# Substitutions in a minibinder against an archaeal putative nickel-responsive regulator

The binder covers a largely hydrophobic β-sheet face, bordered by loops and charged residues, on a putative nickel-responsive regulator from Archaea. It is a helical protein of 78 residues that lays helix 1 across the sheet and helix 3 along one edge.

Target sequence: MGREMKFGVYIPKELAHELDECMKALGVTNKSKIIQEALRLFIAEHRWRVHGKALGAVIVLYNHDVPNVDESLTDIQHGFLDLILSSLHIHLSKNMCAQIIVVRGSTEQLKDLVGKLMELRGVELVRTVIIGLER

Starting binder sequence: NKESEESINYKLFQLIESYAKLIVLRLEAAEKGIDDPRIFEGLDSLEKLIKEAFEDNGISYEEIKKELNELKKAVKEN

Co-folded model of the target and the binder:
Amino acid sequence: MGREMKFGVYIPKELAHELDECMKALGVTNKSKIIQEALRLFIAEHRWRVHGKALGAVIVLYNHDVPNVDESLTDIQHGFLDLILSSLHIHLSKNMCAQIIVVRGSTEQLKDLVGKLMELRGVELVRTVIIGLER
Amino acid sequence: NKESEESINYKLFQLIESYAKLIVLRLEAAEKGIDDPRIFEGLDSLEKLIKEAFEDNGISYEEIKKELNELKKAVKEN
Repeated sequence: MGREMKFGVYIPKELAHELDECMKALGVTNKSKIIQEALRLFIAEHRWRVHGKALGAVIVLYNHDVPNVDESLTDIQHGFLDLILSSLHIHLSKNMCAQIIVVRGSTEQLKDLVGKLMELRGVELVRTVIIGLER
Repeated sequence: NKESEESINYKLFQLIESYAKLIVLRLEAAEKGIDDPRIFEGLDSLEKLIKEAFEDNGISYEEIKKELNELKKAVKEN
């Protein structure tokens, strides 16, 4: 049985500016509706119906100017060496990088990896591409 | 120009997402023992388009390939 959730959020200045520009371009004003749609997208991406083993990629967008972010990303990945097949590092701009972390293994470990990456300071976005290996 | 630079970054992120999907599809084909030439022709065509888009934005496919090889080596040795 679900309950309503009402809570406040902090939105950093730069993200708030980007949201305002996006809203102006679309001609929309209802922030609550926008947040609900963003939450539906987040849920759809992370409600994996895959059990057991999976093959996939975790895509991390991050600001490499954040102190220690590169070390922290490496340290996290070292905790998942049996899951990670490879990782690619791509420079997007002066301060932004992406990594493609290719994975094969337990969906439980994959969720743990994704969660740790999402909580890391300097990581701005985590996306996943997941394919089940077992029926 | 910060806004122009930010827009380019999101476009490149979509290309990175597409490349990640291609990698996963190739690995899935290998996992399942699929060797249908039409599937690989399609994957090769998509990779060519993504590589051309990276080049249009100043990123070469070979740079991405080199990073993959170096990381595999580091992961295995650790």

All structures and outcomes here come from computation, and no affinity has been measured. Each variant carries one binder substitution and is compared with the baseline, the best design up to that point.

## Helix 1 and the N-terminal loop

The first variant changes Lys21 to Phe in helix 1, where the lysine rests against target Val129. The variant is predicted to bind as strongly as the baseline. Phe21 also meets Val129 and finds no further partner, suggesting that the lysine's aliphatic stem already serves this contact.

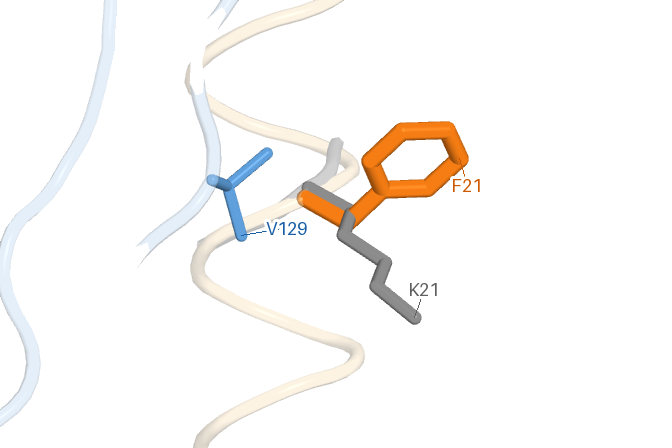
Lys21 to Phe beside target Val129, with the old side chain in gray, the new one in orange and the target in blue. In every panel, a dashed line is a polar contact in that particular model; the text goes by what most predictions agree on, which may be fewer bonds.

Ala20 to Leu enlarges a residue that sits on target Ile59 and Ile100. Once it is made, the modelled interaction is undermined. Leu20 additionally reaches target Ala57 and Val129, but the binder shifts: its Tyr10 gains contacts, while its Ile16, Ile23 and Val24 lose target Leu92, Val102 and Gly56, respectively. Leucine probably takes too much room where the helix lies close to the sheet.

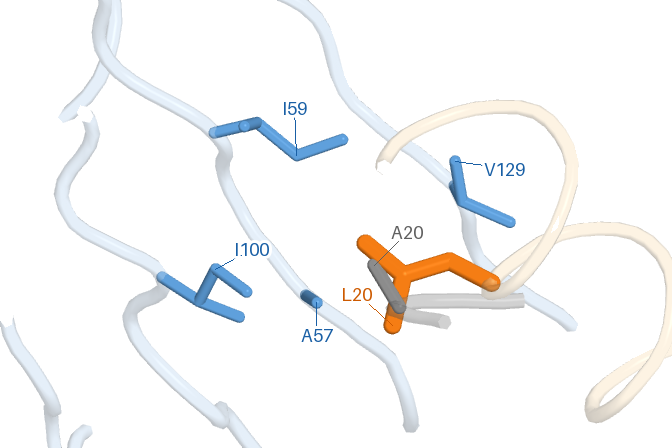
Ala20 to Leu with target Ala57, Ile59, Ile100 and Val129.

Glu31 to Phe replaces a helix 1 residue that forms a salt bridge with target Arg104 and touches Leu133. With it in place, the target is predicted to be engaged as well as before. Phe31 lies against target Leu55 and Arg104, so new packing may offset the lost charge pair.

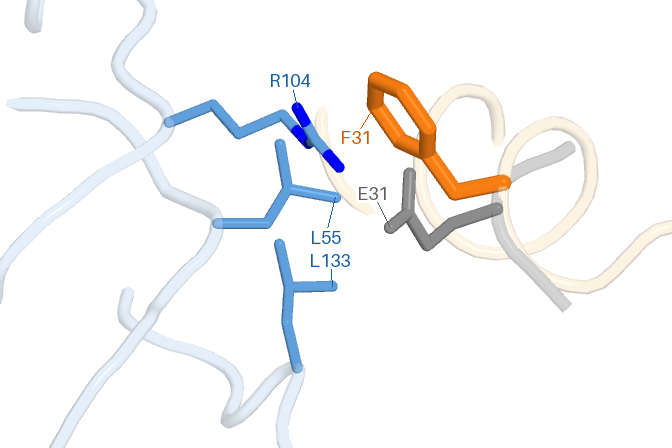
Glu31 to Phe with target Leu55, Arg104 and Leu133.

Lys2 to Leu falls in the N-terminal loop, where the lysine has no persistent target contact. It does not alter predicted binding. Leu2 also stays clear of the target, and small contact changes elsewhere have no evident net effect.

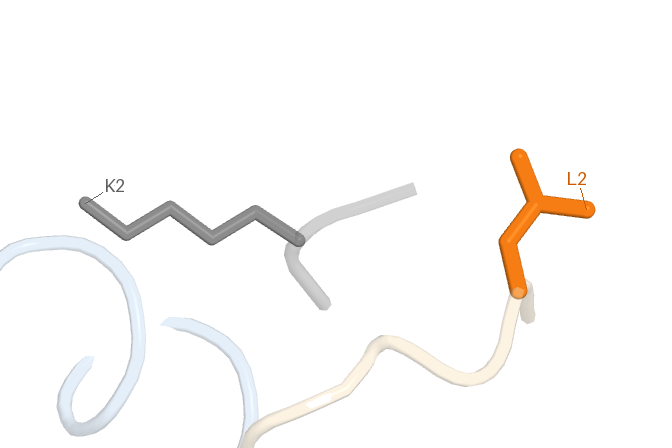
Lys2 to Leu, with the old binder superposed on the new pose and no target residue near enough to show.

Ile16 to Val shortens a helix 1 side chain that contacts target Ile90, Leu92 and Ile100. Predicted affinity rises above that of the baseline. Val16 keeps Ile90 and Ile100 and exchanges Leu92 for Ala98, while binder Ile23 gains target Ile100 and binder Glu17 loses target Ile59. The smaller side chain, still branched and hydrophobic, may let the helix settle more closely. This variant becomes the baseline.

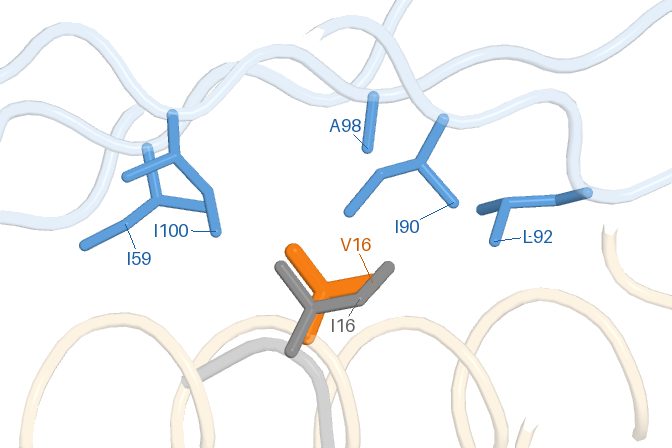
Ile16 to Val with target Ile59, Ile90, Leu92, Ala98 and Ile100.

## The start of helix 1 and the flanking helix 3

Glu6 to Met removes a negative charge that lies against the like-charged target Glu18. In the model, the variant binds as strongly as the baseline. Met6 touches target Glu14, Leu15 and Glu18, and binder Ser4 gains a hydrogen bond to Glu18. The original repulsion apparently costs little, perhaps because water screens it at the rim.

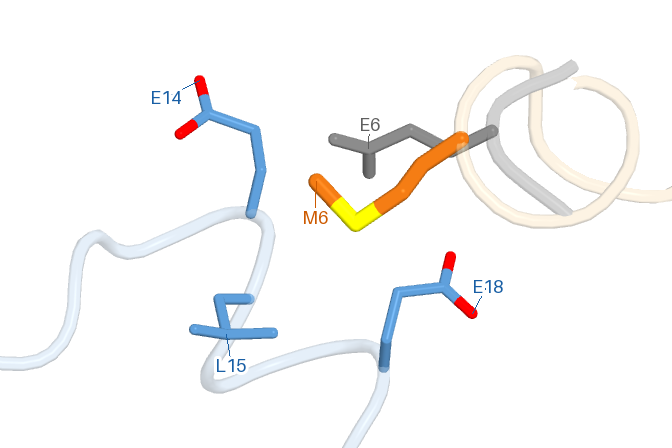
Glu6 to Met with target Glu14, Leu15 and Glu18.

Leu71 to Val trims a helix 3 residue that has no lasting target contact in the current baseline. The predicted interaction is preserved. Val71 meets target Ser86, a contact with a small polar residue that probably adds little.

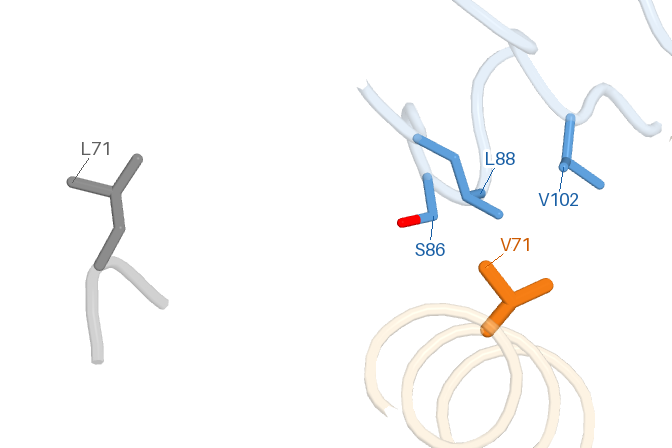
Leu71 to Val near target Ser86, Leu88 and Val102, with the old binder superposed on the new pose.

Glu62 to Lys reverses a charge on helix 3 at a position with no regular target partner. The modelled variant engages the target as well as the baseline does. Lys62 finds no partner either, which likely explains the indifference to charge.

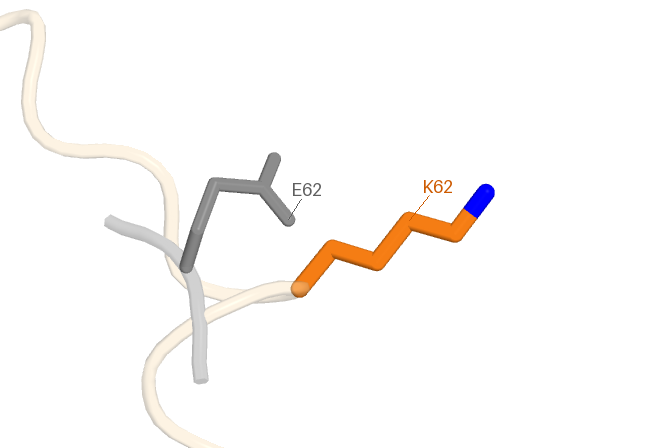
Glu62 to Lys, with the old binder overlaid on the new pose and no target residue within drawing range.

Glu6 to Lys puts a positive charge in place of the glutamate next to target Glu18. It leaves predicted binding unchanged. Lys6 touches target Glu14 and forms a salt bridge with Glu124, but an exposed ion pair may barely repay the cost of displacing water.

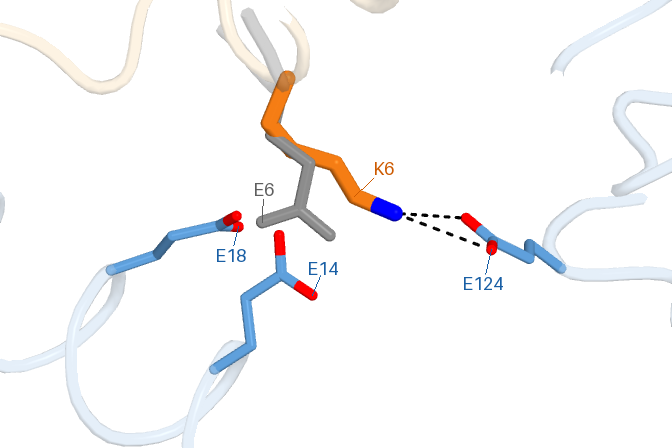
Glu6 to Lys with target Glu14, Glu18 and Glu124.

## The sheet face and its surroundings

Ile23 to Thr places a smaller, polar residue where helix 1 rests on target Ile100 and Val102. Computed affinity sinks below that of the baseline. Thr23 loses Ile100 and only grazes Val102. Threonine keeps the branched shape but probably lacks the reach and nonpolar surface to cover this patch.

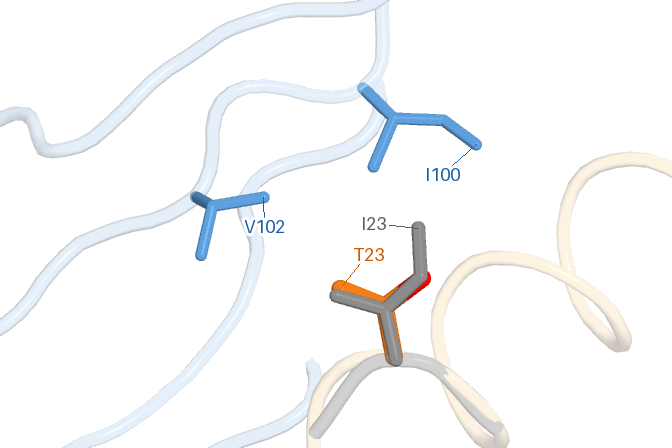
Ile23 to Thr with target Ile100 and Val102.

Glu63 to Leu replaces a helix 3 residue that makes no sustained target contact. The variant is expected to bind as strongly as the baseline. Leu63 likewise has no partner, so its added hydrophobic surface seems to go unused.

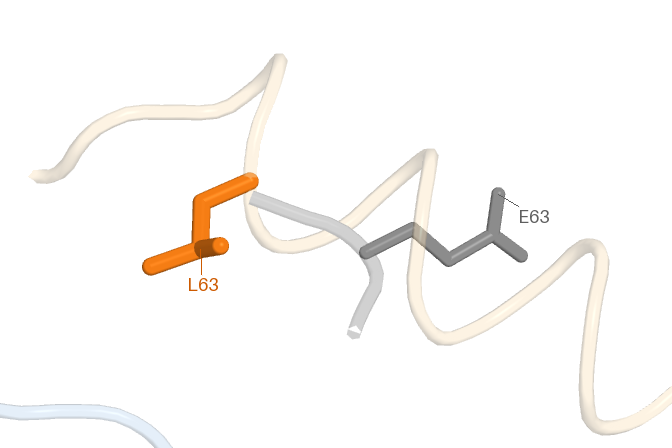
Glu63 to Leu, with the old binder superposed on the new pose and no target residue close enough to draw.

Glu62 to Gln neutralizes the neighboring glutamate, which also lies off the interface. The modelled interaction is again preserved. Gln62 remains out of contact, consistent with the lysine result at this position.

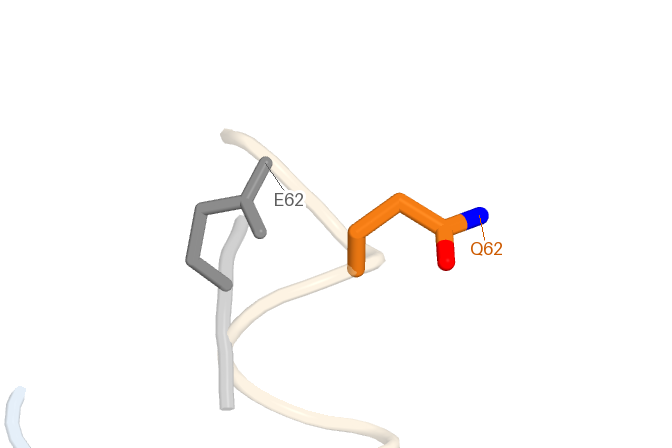
Glu62 to Gln, with the old binder overlaid on the new pose and no target residue near enough to appear.

Glu6 to Tyr substitutes an aromatic ring for the acid beside target Glu18. With it in place, predicted engagement matches the baseline. Tyr6 lies against Glu18, while binder Ile23 loses target Ile100. Acidic, basic, aliphatic and aromatic residues thus all fare alike at position 6.

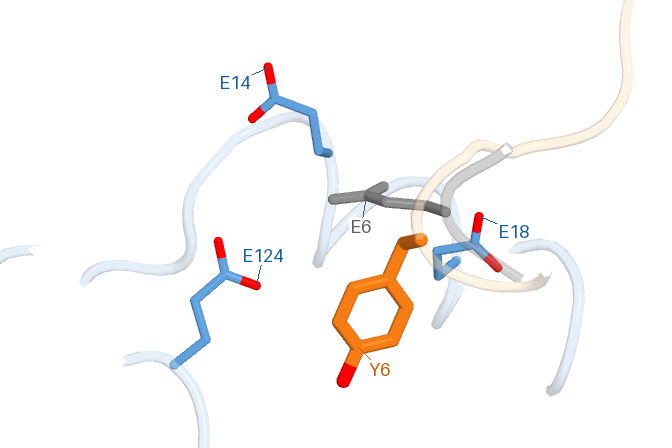
Glu6 to Tyr with target Glu14, Glu18 and Glu124.

## The edges of the sheet

Ile64 to Glu introduces a charge on helix 3, where the isoleucine only brushes target Leu88 and His89. It does not alter computed binding. Glu64 forms a backbone-to-backbone hydrogen bond with target Ser87, and binder Ile59 picks up target Leu92. The isoleucine's marginal contacts were probably worth little.

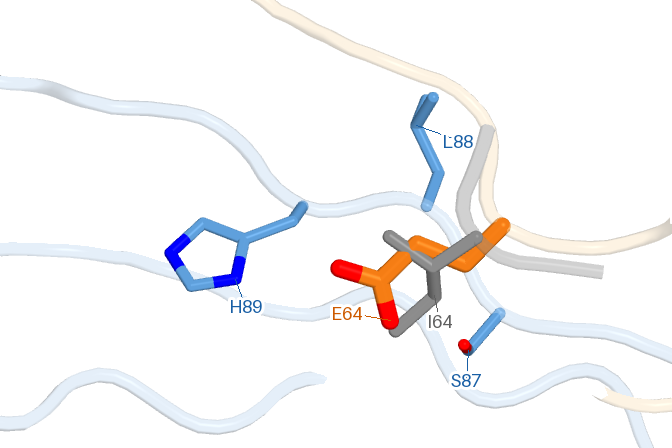
Ile64 to Glu with target Ser87, Leu88 and His89.

Leu27 to Gly removes the helix 1 side chain that leans on target Leu55. Predicted affinity falls below that of the baseline. Gly27 scarcely reaches Leu55. The loss of leucine-to-leucine packing is the likely cause, although glycine may also destabilize the helix.

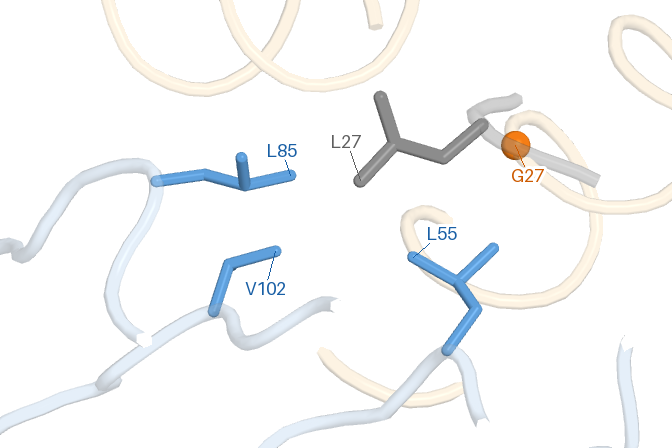
Leu27 to Gly with target Leu55, Leu85 and Val102.

Lys65 to Glu reverses the charge of a helix 3 residue with no stable target contact. The variant is predicted to bind as strongly as the baseline. Glu65 also makes no such contact, so this charge appears unimportant.

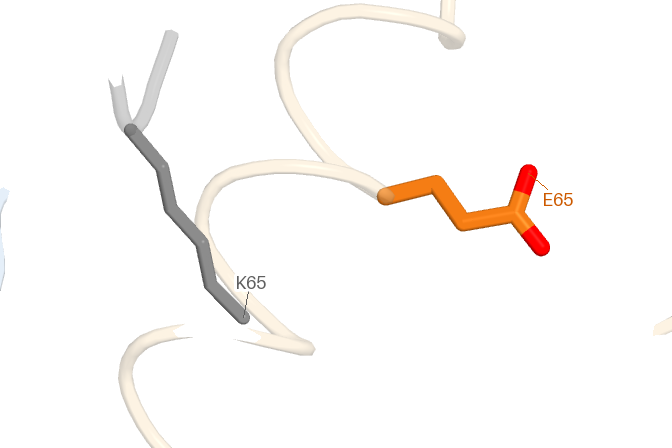
Lys65 to Glu, with the old binder superposed on the new pose and no target residue close enough to show.

Glu67 to Gln converts an acid to an amide on helix 3, where the glutamate has no persistent target partner. Once it is made, the modelled interaction is strengthened. Gln67 lies against target Leu88 and hydrogen-bonds to the backbone of His89, while binder Tyr10 gains target Leu125. A neutral amide probably sits beside leucine more easily than a carboxylate does, and it can both donate and accept hydrogen bonds at a strand edge. The substitution is carried forward.

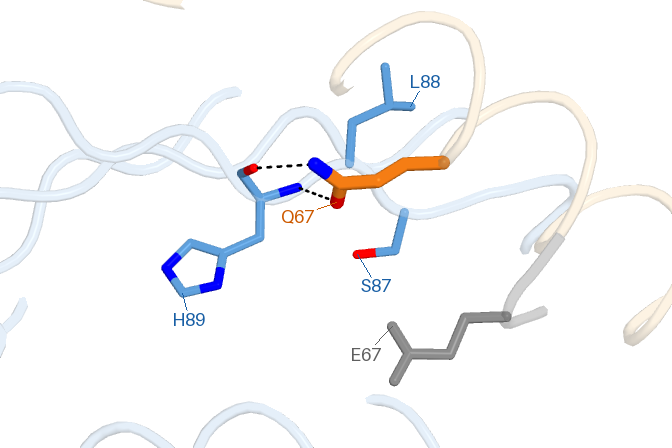
Glu67 to Gln with target Ser87, Leu88 and His89.

## What the target asks of a binder

The best design combines Ile16 to Val with Glu67 to Gln. Its interface is modelled with confidence, and it is predicted to bind far better than the starting design.

Final binder sequence: NKESEESINYKLFQLVESYAKLIVLRLEAAEKGIDDPRIFEGLDSLEKLIKEAFEDNGISYEEIKKQLNELKKAVKEN

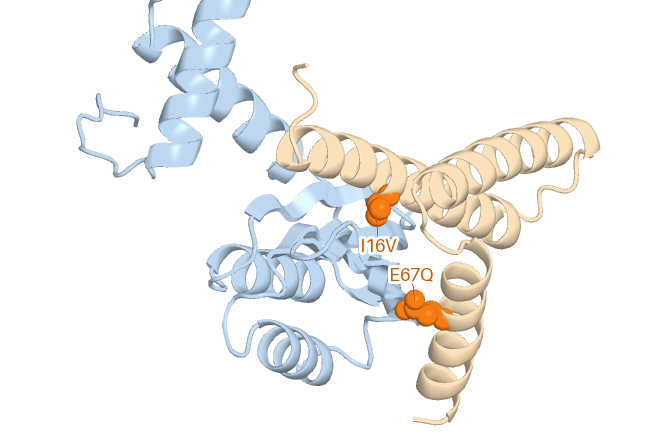
The final complex, with the target in pale blue, the binder in pale orange and the substituted side chains as orange spheres.

The predictions favor a hydrophobic face on helix 1 whose side chains are sized to the sheet. Binder position 16 prefers valine to isoleucine over target Ile90, Ala98 and Ile100, and position 20 prefers alanine to leucine over target Ile59 and Ile100. Positions 23 and 27 appear to need substantial nonpolar side chains near target Val102 and Leu55. Position 23 matters even though its contacts do not persist in the final model. Binder Tyr10, Leu12, Phe13 and Val24 add packing, and binder Glu17 pairs with target Arg127, but these positions are untested.

On helix 3, the predictions favor a neutral amide at position 67, against target Leu88 and the His89 backbone. Binder positions 2, 6, 21, 31, 62 to 65 and 71 tolerate the substitutions tried, with no gain from added hydrophobicity or altered charge. The changes they disfavor are extra bulk at position 20, a small polar residue at 23 and loss of the side chain at 27.